Side-chain chemistry at the interface between a minibinder and TauD

A surface that mixes carboxylates with nonpolar side chains poses a chemical problem, because covering its hydrophobic parts can also strip water from its charges. The site considered here, on the taurine catabolism dioxygenase TauD from Rhodospirillales, was such a surface, built from strands, loops and helices.

Target sequence: MKSETARLPGSAPGATNGQHHGSPFDLENEGAYRRWRDQKLAGYPGSLDELIVPVEDPARLSADEAAALTSLCRRANMAVYASGVSGAGDKSLPLELGARLGLKRIDKPLTTDEDGVSELAVSGDAEKQSYIPYTDRALGWHTDGTYNPPQRRVRALLLHCAGAAASGGESFLLDPDIAYIHLRDENPDFIGALMRPDALTIPANIEGGIERRSEQAGPAFAIDPETGALHLRYTARKRFVSWADDGADDGAVKGGLECLGRLFTGDSQYIHRVTLKPGWGLVCNNVLHGRTAFVDGAGEAQKRLIYRVYYLDRIAGTGYR

The starting design was a three-helix minibinder of 63 residues: EDIMEALEKILKNYSTATLEERLKRLKERFKEYLKKNGNPSTLKFFKELIEIVERILEERRRR

A model of the two together, with the target as the first chain:
Amino acid sequence: MKSETARLPGSAPGATNGQHHGSPFDLENEGAYRRWRDQKLAGYPGSLDELIVPVEDPARLSADEAAALTSLCRRANMAVYASGVSGAGDKSLPLELGARLGLKRIDKPLTTDEDGVSELAVSGDAEKQSYIPYTDRALGWHTDGTYNPPQRRVRALLLHCAGAAASGGESFLLDPDIAYIHLRDENPDFIGALMRPDALTIPANIEGGIERRSEQAGPAFAIDPETGALHLRYTARKRFVSWADDGADDGAVKGGLECLGRLFTGDSQYIHRVTLKPGWGLVCNNVLHGRTAFVDGAGEAQKRLIYRVYYLDRIAGTGYR
Amino acid sequence: EDIMEALEKILKNYSTATLEERLKRLKERFKEYLKKNGNPSTLKFFKELIEIVERILEERRRR
């Protein structure tokens, strides 16, 4: 049961008791939305530099370091840490960092090691080569875990750079709260359409006659009942996905996706771009992100290696209520 | 490289109390990593941060 569904049929507009009630994500409550939007935008970090926290050792955050990362994730759903500890060969480092930020429940995609840490590097393994993160190819705009059932929403992401490529591999990021504001301010029907329970379907994964993963139909935008936070399921991928296209919404799903596309290709101040260096990393909640293609060099010091962990938890202290 | 200039700009926004706590830890961790024959780039990172934080604190004392 979502808090937004409490109203009885036939209630008069304005029958509620003013600006102190309702969800900012209720399309009938413009006041709550505008208060949330204005607060979100006023407190939003103004540049990539404001998202960076100098960190001495990511595996042993001090109190001030953890507080700075948490504060940024509360405001922008993301933070970048800058450290000199590359941690190559130390997969415990990202797990220690995650635990310090309240990230304990790990999601394990099909190619993830038993410890829950994915080693993202150009792989000679044929199975891994079918997944773009294990290649040098660009990875388009997406959120993580669109293929998971709601009980296993991927709510947070940790990327730790243990080695950088010779060139390229730039991460790009956008807070889904900003994407929501953009769409809702343009046309609230886009939000309504993207909240449809059939907005985005990821088909079942069946290999050799065995179902590895069931079909997942669900909304693009939703209110996460565990955290109260906005959650986005999105992929720019064209193959093996279905967006609702039945005409029931007067083209609003398509319109919303086109509006997002213009946001992604424009010059928005809210899109952050960073090429992670060895010892740097990204901690974030559910965010839109991707990366450019890259070129490894000949030496080990010029080969890209990212440790990635998916979490079912949201970063502690960043909940909505 | 320009990484340290960016970090100095960021650290200038920290309170004196926070910078003093950072400096103490940076010196302790530098000794720890040096004792373990730590990675040269990691040791360089700590040295440069120590110098930045010491410079900021000294400038604040002169005011």

Every structure and every effect on binding described below came from computation, not experiment. Each variant was made from the best design so far, called the template, and its mutations were carried forward only if it improved on that design.

1. The mutation L7->I altered a leucine in binder helix 1 that rested against target P54. It was predicted to make the binder hold the target less well. Isoleucine still touched P54, so the contacts did not explain the loss, although branching nearer the backbone may have suited this helix less well. L7 was retained.

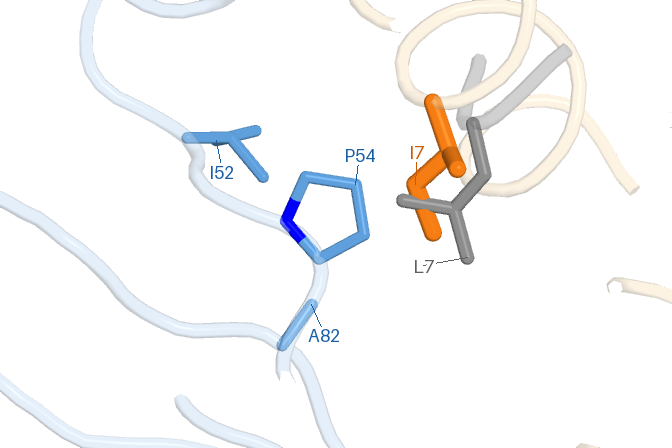
L7->I near target I52, P54 and A82, with the old side chain in gray, the new one in orange and target residues in blue. Only one of the repeated predictions is pictured each time, with dashes for its possible hydrogen bonds; the text follows the consensus of the predictions, so the two can differ.

2. In helix 2, R29->Q replaced an arginine that formed a salt bridge with target E56 and a hydrogen bond to the backbone of target R60, close to that residue's positive charge. By the model's reckoning, the variant was about as good a binder as the template. In a different pose, Q29 hydrogen-bonded to the target backbone at R60 and L61, and to target R100. These bonds and relief from repulsion may have offset the lost salt bridge. The template stayed unchanged.

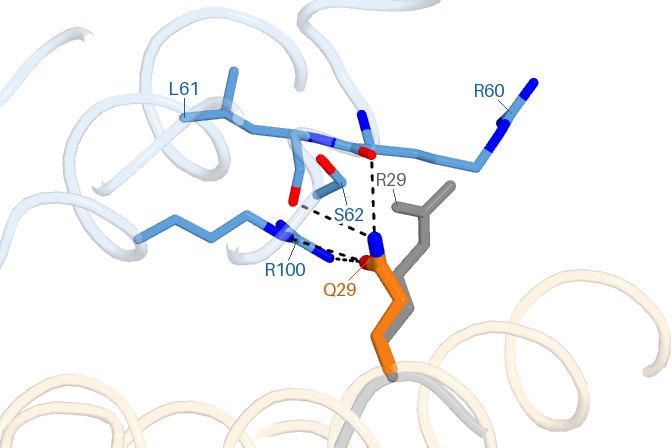
R29->Q near target R60, L61, S62 and R100, with the earlier binder superimposed on the new pose.

3. L26->Y enlarged a helix 2 residue that lay against target E56. The sequence containing it was predicted to bind far more loosely and was set aside. The model could not place this binder reliably, so no new contacts could be assigned. The rigid ring may have been too large for the space that leucine filled.

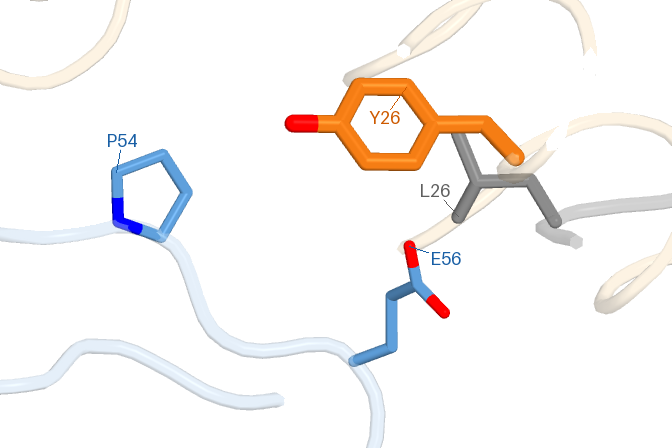
L26->Y with target P54 and E56.

4. I10->A shortened a helix 1 side chain that touched target I52 and P54. As a result, predicted affinity increased, and the variant became the template. A10 sat against target D49 and I52, while binder I3, L7 and K9 gained packing on target V274, W280 and D49, respectively. Some helix 2 contacts were lost, but the smaller residue probably let helix 1 settle closer to the surface.

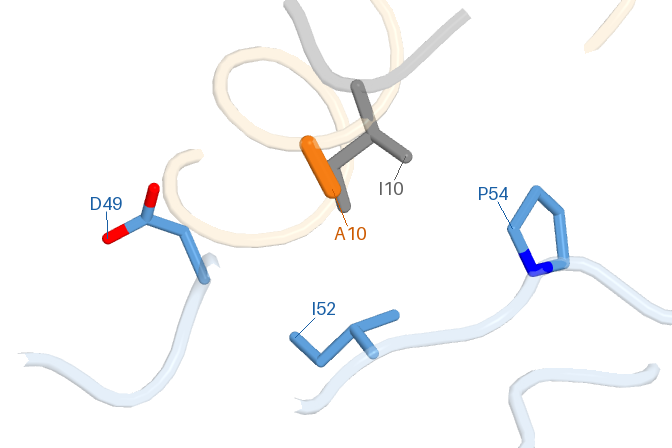
I10->A with target D49, I52 and P54.

5. Next to that alanine, K9->N replaced a lysine that lay against target D49 and paired with its charge. In the calculation, this made the design a poorer binder. Asparagine still touched D49 but could not form the salt bridge, which suggested that positive charge was useful there. Binder I3 also lost contact with target V274. K9 was kept.

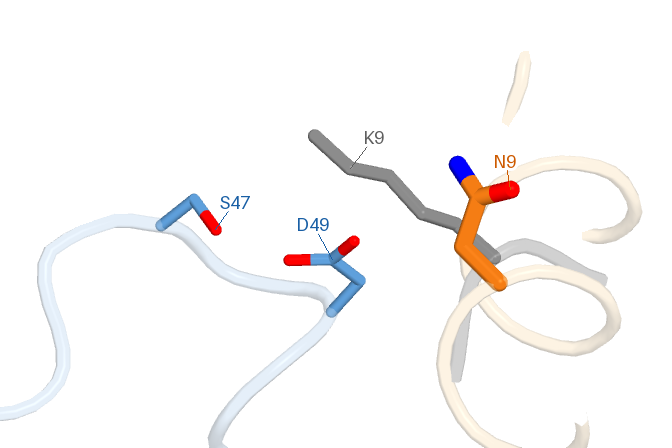
K9->N with target S47 and D49.

6. R25->N exchanged a helix 2 arginine that formed salt bridges with target E56, D64 and E65. The model judged the variant a weaker binder than the template. N25 only grazed E56, and binder R22 lost its own salt bridge to E65. The short, neutral amide was presumably a poor partner for this acidic cluster, and R25 remained.

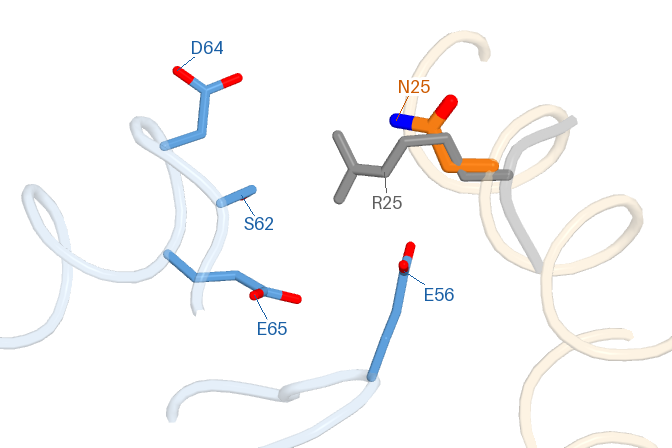
R25->N with target E56, S62, D64 and E65.

7. R29->F put an aromatic ring in place of the arginine that still paired with target E56 and lay near target R60. The resulting sequence bound more tightly in the model and became the template. F29 lay against target E56 and D57, while in helix 3, T42 gained contact with target V85, and F46 with target S83 and G84. Glutamine had also removed the charge without a net benefit, albeit in an earlier template, so the added packing was the likelier cause.

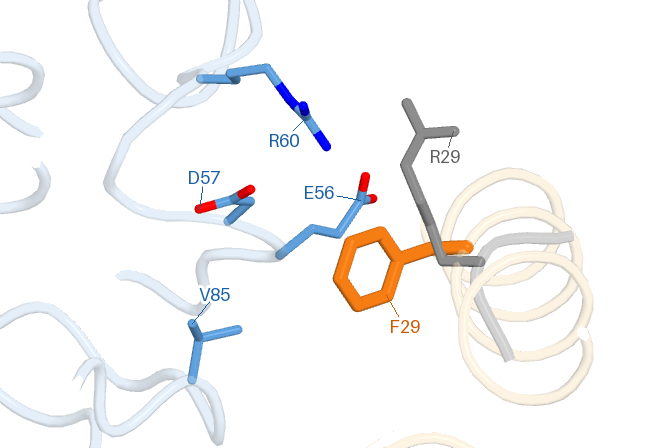
R29->F with target E56, D57, R60 and V85.

8. L7->I was made in the template carrying A10 and F29, where the leucine touched target A82 and W280. Computed affinity fell sharply, and L7 was kept. The pose shifted, I7 met target P54 instead, and helix 1 lost packing on target L48 and D49. In this template, the seating of the helix seemed to depend on the shape of leucine.

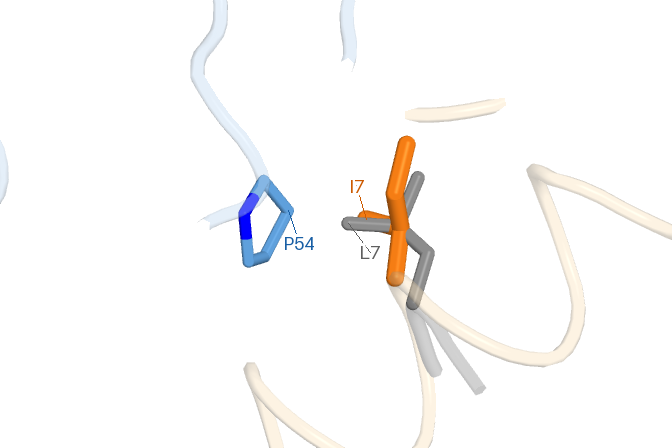
L7->I near target P54, with the earlier binder superimposed on the new pose.

9. T18->Y changed a helix 2 threonine that had no persistent contact with the target. The mutation made essentially no difference to predicted binding and was not carried forward. Y18 reached target D64, touching it and forming a hydrogen bond. Such a bond may have done little more than replace those that both groups made with water.

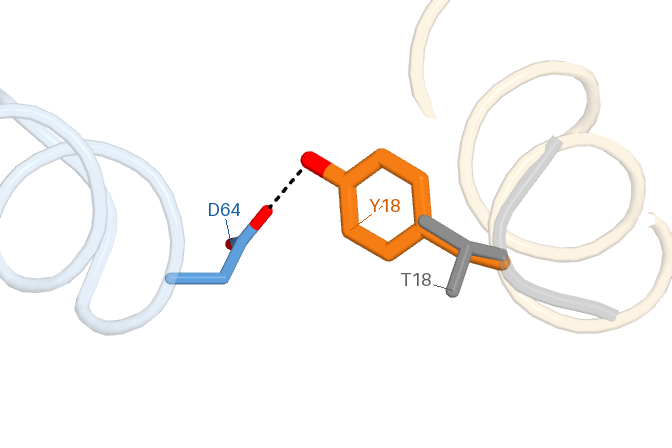
T18->Y with target D64.

10. This variant combined T18->Y, R22->K and I56->V. Binder T18 and I56 had no lasting target contacts, whereas R22 touched target P54, hydrogen-bonded to its backbone and formed salt bridges with target D64 and E65. The model rated the variant a stronger binder than the template, and all three mutations were carried forward. Y18 rested on D64, and V56 remained without a steady target partner. K22 kept the bonds to P54 and E65 but paired with target E56 in place of D64, while binder Y14 gained a hydrogen bond to the backbone of target I52. Since T18->Y alone had been neutral, the gain probably required one or both of the other mutations, whose effects were not separated.

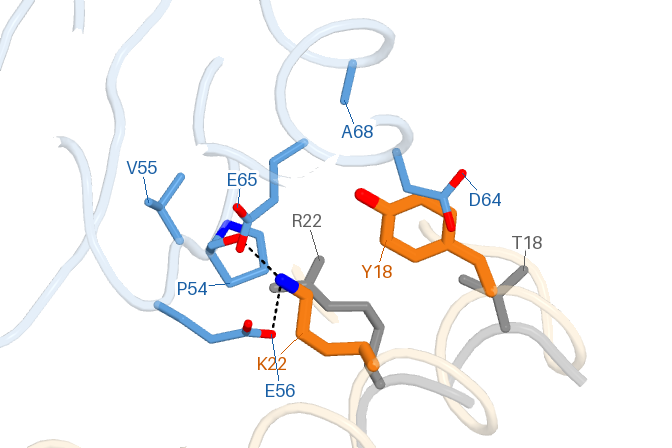
R22->K and T18->Y with target P54, V55, E56, D64, E65 and A68.

11. I3->S, K9->R and T42->S were introduced together. In the template, I3 touched target K277 and W280, K9 touched target D49, and T42 lay against target G84 and V85, hydrogen-bonding to the G84 backbone. The new sequence was predicted to bind about as tightly as before and was not adopted. S3 kept that position's contacts and added a hydrogen bond to the backbone of target T275, R9 formed a salt bridge with D49, and S42 kept the backbone bond but not the packing. Gains and losses may have cancelled.

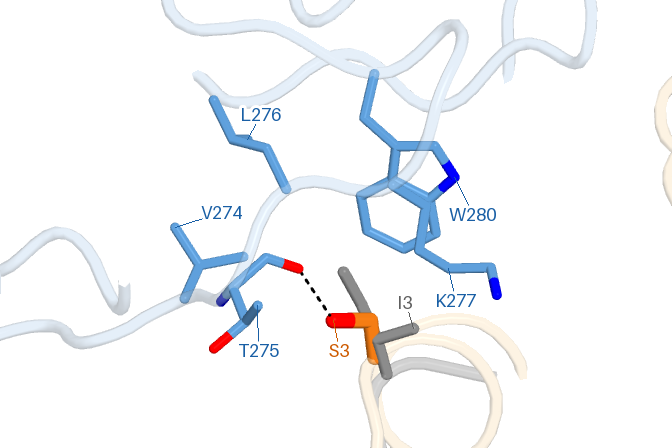
I3->S with target V274, T275, L276, K277 and W280.

12. N13->Q lengthened a helix 1 amide that hydrogen-bonded to target D49. Modelled affinity held roughly level, and N13 stayed. Glutamine made the same bond, which suggested that either side chain could present an amide to this carboxylate.

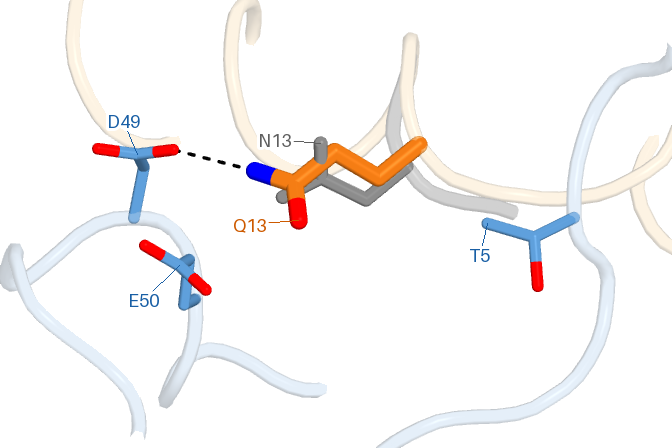
N13->Q with target T5, D49 and E50.

13. L7->I, Y14->F and T42->S were combined. Binder L7 touched target W280, the loop residue Y14 touched target P54 and bonded to the backbone of target I52, and T42 engaged target G84 and V85. Together the mutations left predicted binding much the same, so the template stood. I7 stayed on W280, F14 lost the hydrogen bond and met target V53, and S42 kept its bond to G84. Isoleucine at position 7 thus appeared tolerable in this setting, perhaps because it preserved the W280 contact, although the other mutations could have masked a cost.

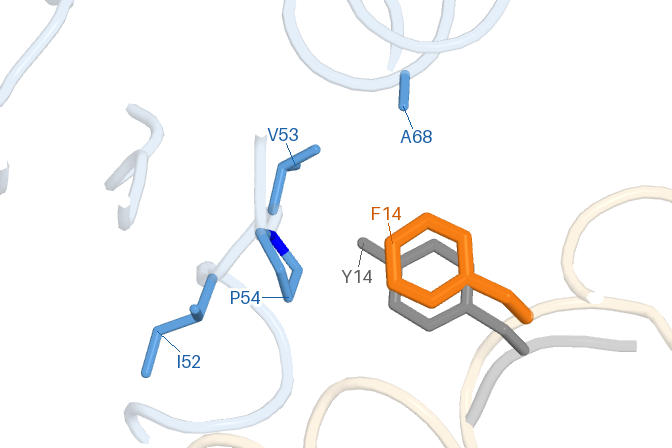
Y14->F with target I52, V53, P54 and A68.

14. R25->E reversed the charge of an arginine that by now only brushed target E56 and S62. According to the model, the variant was a weaker binder than the template, and R25 was kept. E25 lay near the carboxylates of target E56 and D64, and binder K22 lost its bonds to E56 and the backbone of target P54. Repulsion was the likely cause, even though the arginine itself had made little direct contact.

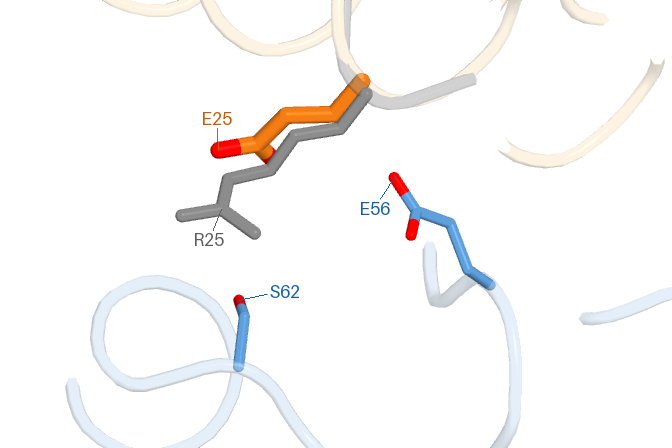
R25->E with target E56 and S62.

The best design overall was variant 10, which carried I10->A, T18->Y, R22->K, R29->F and I56->V. It was predicted to bind far better than the starting design, and its interface was modelled with confidence.

Final sequence: EDIMEALEKALKNYSTAYLEEKLKRLKEFFKEYLKKNGNPSTLKFFKELIEIVERVLEERRRR

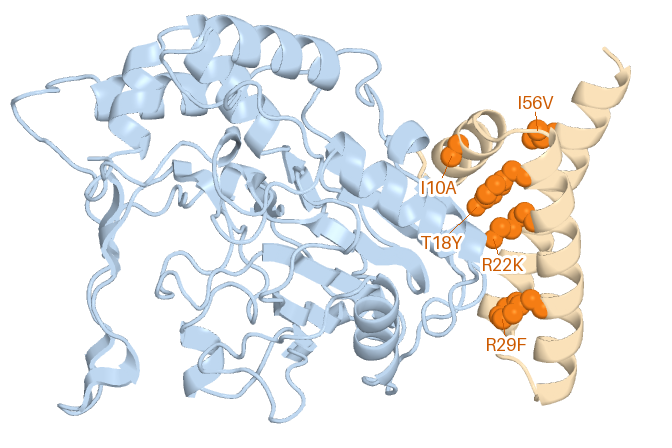
The final complex, with the target in pale blue, the binder in pale orange and the side chains that differ from the start as orange spheres.

Overall, the predictions favored a closely fitted nonpolar face with positive charges beside the target's acids. On helix 1, they favored a small residue at position 10 against target D49 and I52, leucine at 7 against target W280, and a basic residue at 9 near D49, with either amide serving at 13. On helix 2, they favored leucine at 26, phenylalanine at 29 over target E56 and D57, and basic residues at 22 and 25 facing the cluster of target E56, D64 and E65. Binder L11, Y14 and L49 covered target P54, while T42, F45 and F46 covered the target stretch from A82 to V85, although none of these was varied alone. The features to avoid were a bulky tyrosine at binder position 26, asparagine at 9 or 25, negative charge at 25 and, at least as a lone mutation, isoleucine at 7.